Side-chain replacements in a minibinder against Piso0_001636

The starting design is a 66-residue minibinder that lays its first strand alongside a strand of the Piso0_001636 protein from Pichia sorbitophila and rests the following loop on a largely hydrophobic surface. All structures and binding outcomes here are computed from modelled interfaces, and none is measured.

Target sequence: MQESNRFSGKLSKEQVMQNLTDYNAWSSVEEHEACIQGKPTVILTGIPPKKLVGSDQEKQLEWVVPLDIARGELDVGEINCWFSEIERISGHRPGRITLGTQNDDSTIVYYFVHDGIVKPQRN

Starting binder sequence: EDDGKIRTIFFIANKNALPPFKLDFKSDKIKEEYLKAIKENKGKMYQLIARLEKGKLIAESVKEVN

Co-folded model of the target and the binder:
């Protein structure tokens, strides 16, 4: 019996780091050691080359969780732990996190996960 | 403690936009809207509003973000 370790992050983190840096031109992409429910893992930070959302600040630091979607399902209770762990690392709870998910074809798909209800903005 | 908590999720819809978490739907209509967005593969941004119930997210709405 072996657990699928979707949070090991070693292979997925490398693919996500490469995607952010090489294909999306993010700067200052860095790894941070984290621990989620007793499991050591890695969270990434980086600065996108332009705003991801119009209301963002320029050069806003983004927190990215690298995941391998093909290895099974994330325990959704862990999402709150991600917010709390980022708060422990950085000193403040972010309004959102980004899930960088590696699919079967090595494509990286990003999900913005907000804490609570956020209405889409319209002009 | 986490039961009932709401998460707002934004994603860019394409054929590979499979969520990394267990995602169920409040109704078949919502599920069909989600799957249609993925199948269309037009790179549009969508909003899911989901409630955490017993270790899984239940999508209560799916809406294109304009």
């Amino acid at each position: 019996m072996q657990e699928s370790n979707r949070f090991s992050g070693k292979l997925s983190k490398e693919q996500v780091m490469q995607n952010l840096t090489d294909y999306n031109a993010w700067s200052s992409v860095e790894e941070h050691e984290a621990c989620i429910q007793g499991k050591p893992t890695v969270i990434l930070t980086g600065i996108p080359p332009k705003k991801l959302v119009g209301s963002d600040q320029e050069k806003q630091l983004e927190w990215v969780v690298p995941l391998d979607i093909a290895r099974g399902e994330l325990d959704v209770g862990e999402i709150n732990c991600w917010f709390s762990e980022i708060e422990r690392i950085s000193g403040h709870r972010p309004g959102r996190i980004t899930l960088g998910t590696q699919n079967d074809d090595s494509t990286i798909v990003y999900y913005f996960v907000h804490d609570g209800i956020v209405k889409p903005q319209r002009n | 403690e986490d039961d009932g908590k709401i998460r707002t999720i934004f994603f860019i819809a394409n054929k590979n936009a499979l969520p990394p978490f267990k995602l169920d739907f409040k109704s078949d209509k919502i599920k069909e809207e989600y799957l249609k967005a993925i199948k269309e593969n037009k790179g549009k941004m969508y909003q899911l509003i989901a409630r955490l119930e017993k270790g899984k997210l239940i999508a209560e709405s799916v809406k294109e973000v304009n």

Binder residues T8 and F10 pair through their backbones with target H114 and F112. In the loop, binder P20 sits against target L67, L99, T101 and Y111, while L52, on the binder's third strand, meets target V76. The starting design is the initial lead, and each candidate is built from and compared with the current lead.

The first candidate is T8->S/F10->Y. Besides pairing with the target strand, T8 touches target V118, and F10 lies on F112 and H114. Predicted affinity falls, and the complex cannot be placed with confidence. Losing a methyl group or adding a hydroxyl may disturb the packing, but the two effects cannot be separated.

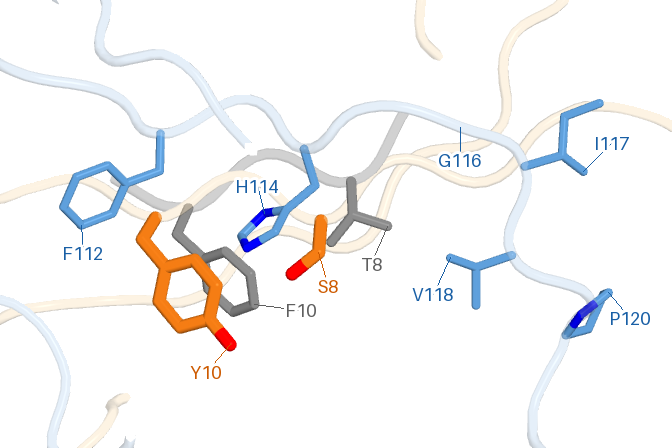
T8->S/F10->Y near target F112, H114 and V118, with old side chains gray, new ones orange and target residues blue. These views use one predicted model apiece and draw its polar contacts as dashes; the text follows the consensus of the predictions, so the two can differ.

L18->S alters a loop leucine that leans on target I69. The change lowers predicted affinity and leaves the binding geometry uncertain. Serine is probably too small and polar to cover the isoleucine.

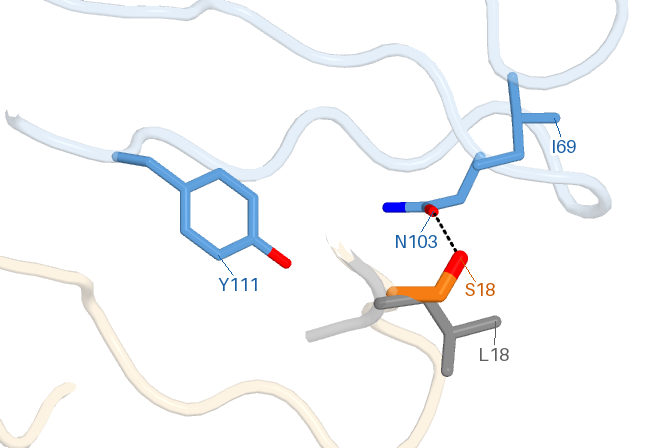
L18->S with target I69, N103 and Y111.

Q47->Y replaces a third-strand glutamine that has no consistent contact with the target. Predicted affinity rises sharply, and this candidate becomes the current lead. The tyrosine lies against target P120, while binder F10 gains contacts with V118 and P120, and binder I6 with G116. Aromatic rings pack well on proline, and this one may help settle the target's terminal loop against the binder.

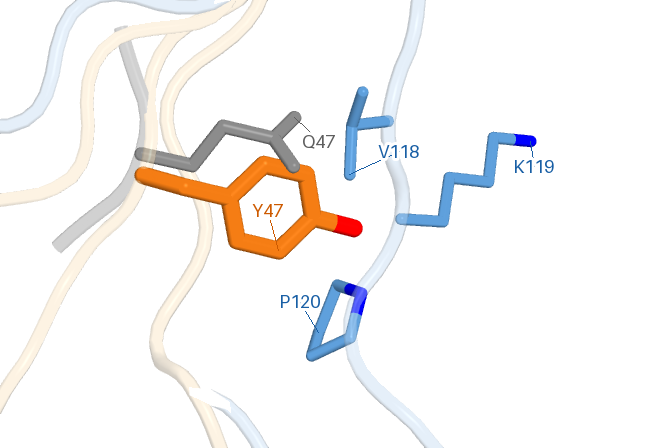
Q47->Y with target V118, K119 and P120.

In the current lead, L18 forms a backbone hydrogen bond to target Y111. With L18->F, predicted affinity falls. The bond survives and binder M45 gains a contact with target V53, so the contacts do not explain the decline.

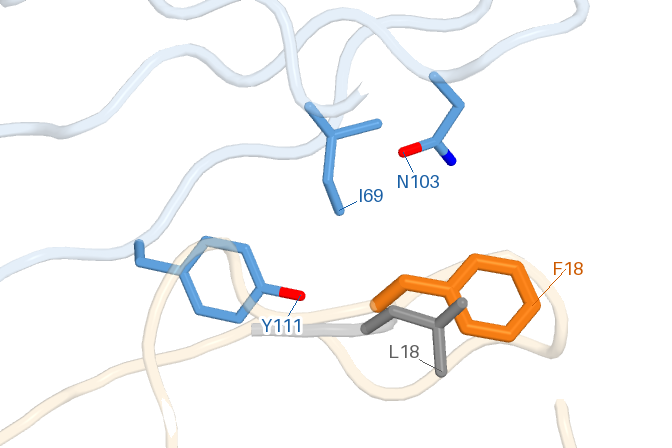
L18->F with target I69, N103 and Y111.

L52->K changes the leucine resting on target V76. A large fall in predicted affinity follows, with no reliable model of the complex. Lysine presumably brings an uncompensated charge to a hydrophobic contact.

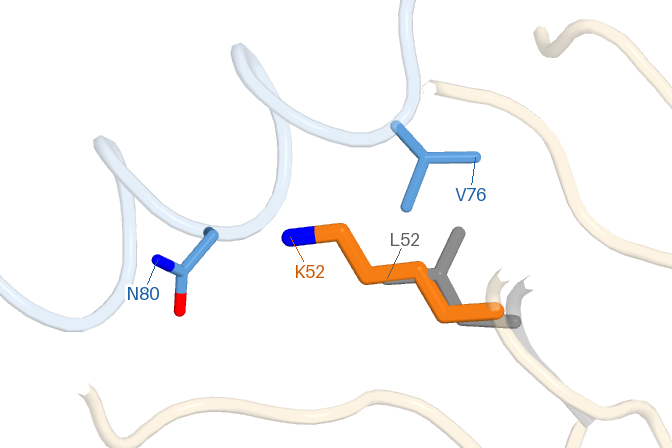
L52->K with target V76 and N80.

N16->D concerns a loop asparagine that now only grazes target N103 and D105. Predicted affinity falls, although the aspartate's backbone hydrogen-bonds to N103. Repulsion from the acidic D105 is a possible cause.

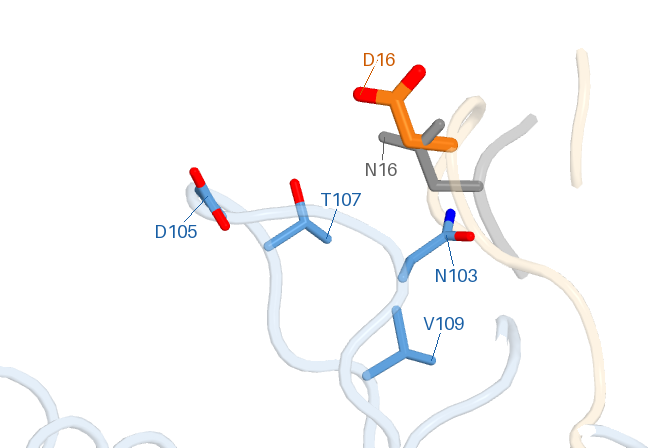
N16->D with target N103, D105, T107 and V109.

The next candidate is F10->K, at a ring that touches target F112, H114, V118 and P120. Predicted affinity drops steeply, and no dependable binding arrangement emerges. A flexible, charged chain probably cannot replace the broad face that the ring offers these residues.

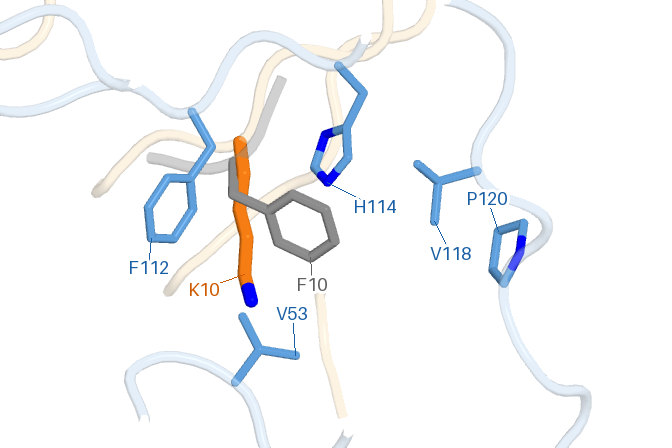
F10->K with target V53, F112, H114, V118 and P120.

P20->K replaces the proline nestled among target L67, L99, T101 and Y111, whose backbone also hydrogen-bonds to that of L74. The fall in predicted affinity is large, and the binder's placement becomes doubtful. Lysine seems poorly matched to this mostly nonpolar pocket and lacks proline's restraint on the backbone.

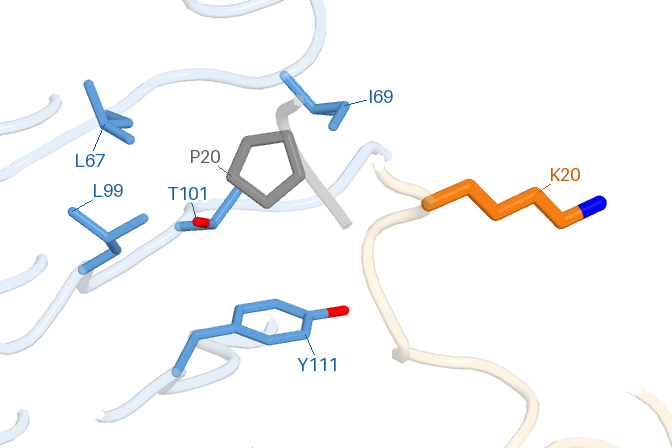
P20->K overlaid on the earlier design's pose, with target L67, L99, T101 and Y111.

The neighboring proline, P19, lies on target Y111. P19->K also lowers predicted affinity greatly. The lysine touches target I69 instead, and binder F21 reaches L74, but binder I9 and L18 lose their contacts with Y111, and P20 loses L67. These scattered changes suggest that P19 helps hold the loop in shape.

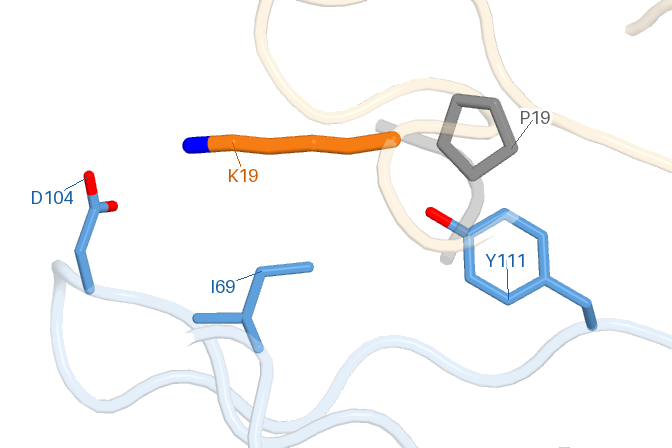
P19->K with target I69, D104 and Y111.

P20->F puts an aromatic ring in place of the proline that fills the pocket beside target L99 and Y111. Predicted affinity falls sharply, without a trustworthy pose. The ring may be too bulky, and removing proline may loosen the loop.

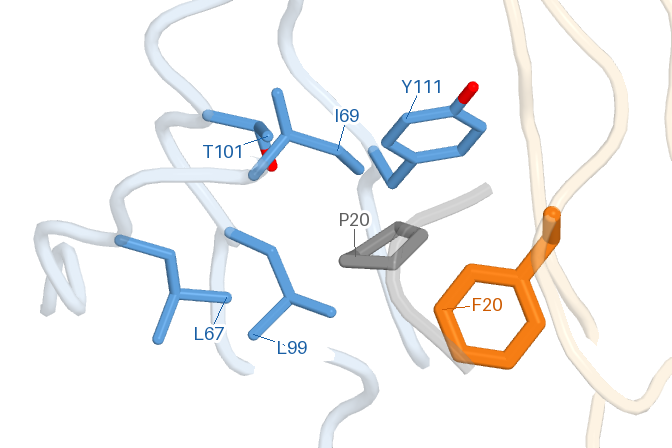
P20->F overlaid on the earlier design's pose, with target L67, L99, T101 and Y111.

P20->L offers the same pocket an aliphatic side chain. Again predicted affinity is far lower and the docking uncertain. Since charged, aromatic and aliphatic replacements all fare alike, proline's compact shape and constrained backbone probably matter more than hydrophobicity alone.

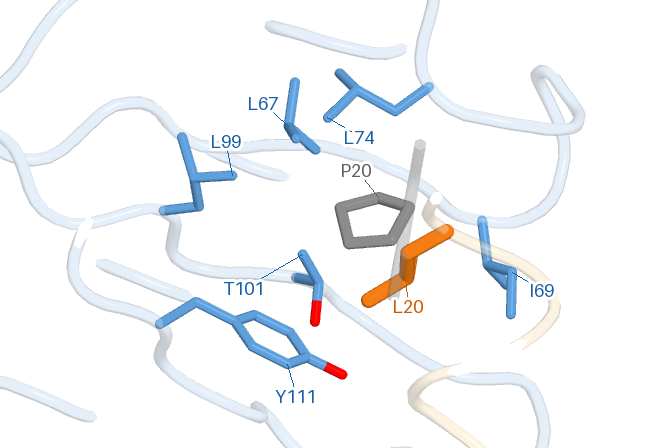
P20->L with target L67, L74, L99, T101 and Y111.

R7->F replaces an arginine that forms a salt bridge with target D115 and touches I79, F83 and V113, but also lies near the positive R93. Predicted affinity rises, making this the current lead. The phenylalanine contacts I79, N80, F83, V113 and D115. Better hydrophobic packing and relief of charge repulsion plausibly outweigh the lost salt bridge. Elsewhere, binder K5, F21 and K22 gain contacts, while I9 loses target Y111, and P20 loses L67 and its bond to L74.

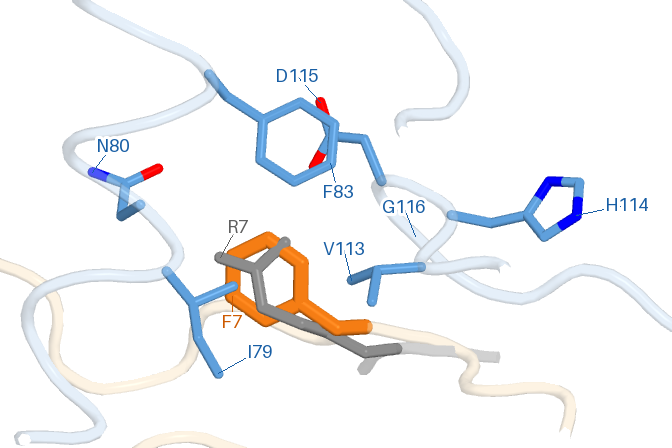
R7->F with target I79, N80, F83, V113 and D115.

F11->T/P19->Y changes two residues that both rest on target Y111. Together they lower predicted affinity. The threonine keeps that contact and hydrogen-bonds to the backbone of target Y110, whereas the new tyrosine finds no stable partner. A few contacts appear elsewhere, including one between binder T8 and target P120. Loss of the proline could be responsible, as with P19->K, but neither replacement is isolated.

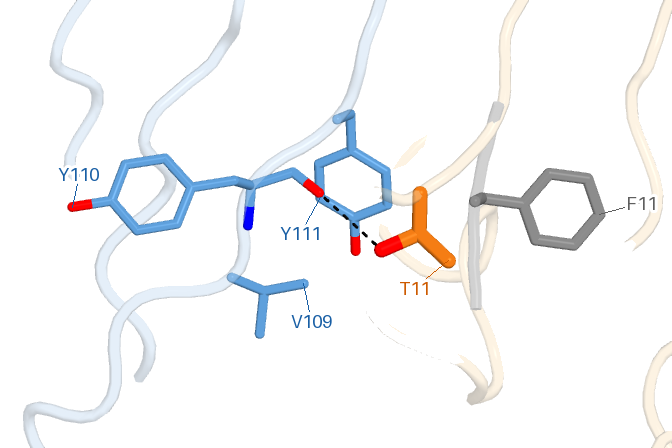
F11->T with target V109, Y110 and Y111.

F7->Y adds a hydroxyl to the ring lying against target I79, N80, F83, V113 and D115. The result is a rise in predicted affinity, and the tyrosine is carried forward. It keeps I79, F83 and V113 and hydrogen-bonds to the backbone of N80, while binder I9 and P20 recover the contacts lost earlier. The site appears to suit a ring with a polar tip.

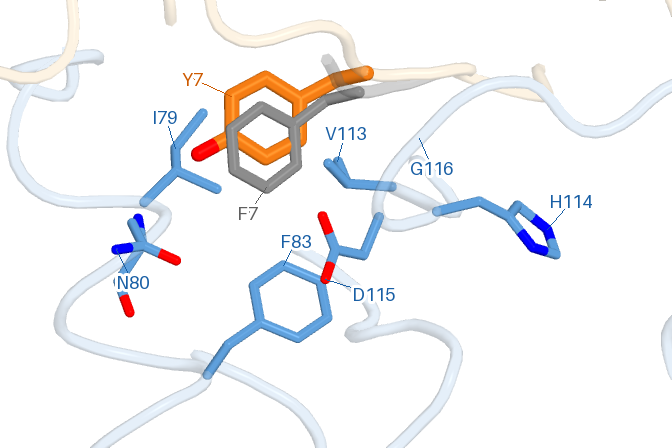
F7->Y with target I79, N80, F83 and V113.

M45->Y replaces a third-strand methionine in marginal contact with target L52, V53 and F112. Predicted affinity falls. The tyrosine only brushes F112, so its bulk seems to add no useful packing, though such faint contacts say little about the cause.

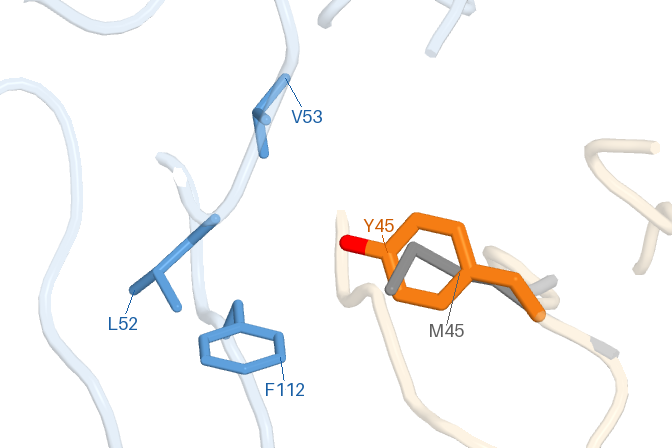
M45->Y with target L52, V53 and F112.

L18->I/K56->V combines replacements at the leucine whose backbone bonds to target Y111 and at a fourth-strand lysine that just reaches target V76. Predicted affinity rises, and both are retained. I18 rests on target I69, and its backbone bonds to N103, while V56 remains peripheral. Binder T8 gains a backbone hydrogen bond to target H114 and binder F21 meets Y111, though I6 loses its packing on G116. Isoleucine may fit the loop better, but the gain cannot be assigned to either replacement alone.

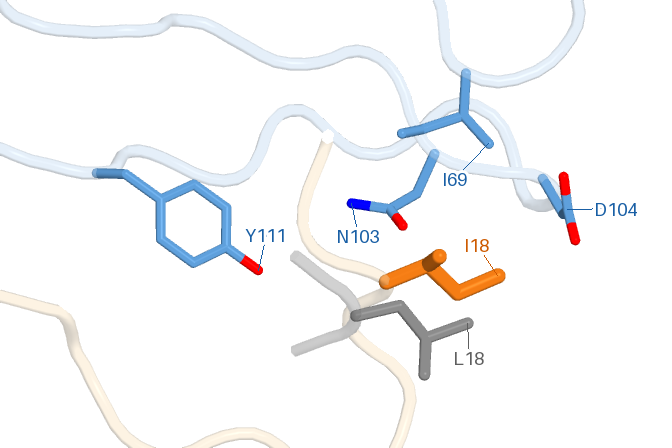
L18->I with target I69, N103, D104 and Y111.

This candidate is the best overall. It differs from the start by R7->Y/L18->I/Q47->Y/K56->V, has much higher predicted affinity, and its interface is modelled with confidence.

Final binder sequence: EDDGKIYTIFFIANKNAIPPFKLDFKSDKIKEEYLKAIKENKGKMYYLIARLEKGVLIAESVKEVN

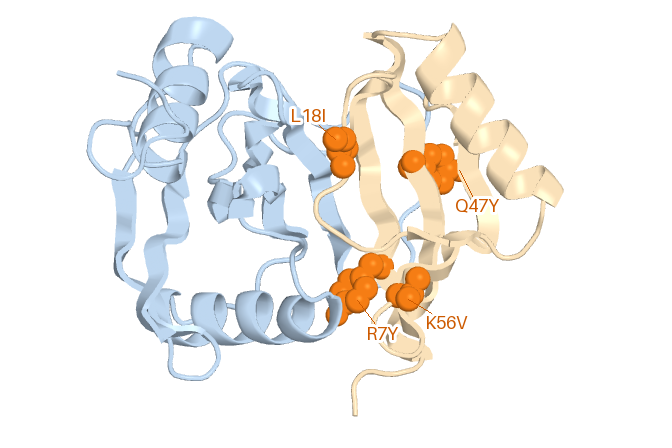
The whole final complex, with the target pale blue, the binder pale orange and side chains that differ from the start as orange spheres.

For this target, the predictions favor a binder strand that pairs with target F112, H114 and G116, flanked by aromatic side chains. Binder position 7 does best with tyrosine against target I79 and V113, although its bond to N80 is not seen in the final model. Phenylalanine at binder position 10 and tyrosine at 47 both cover target P120, and Y47 brings the only large predicted gain from a single replacement.

In the binder loop, the predictions favor proline at 19 on target Y111 and proline at 20 in the pocket formed by L67, L99, T101 and Y111. Position 18 appears to suit a medium-sized aliphatic residue near target I69, and position 52 a leucine against target V76. They disfavor lysine at binder positions 10, 19, 20 and 52, aspartate at 16, serine or phenylalanine at 18, and tyrosine at 45. Even hydrophobic substitutes for P20 are best avoided.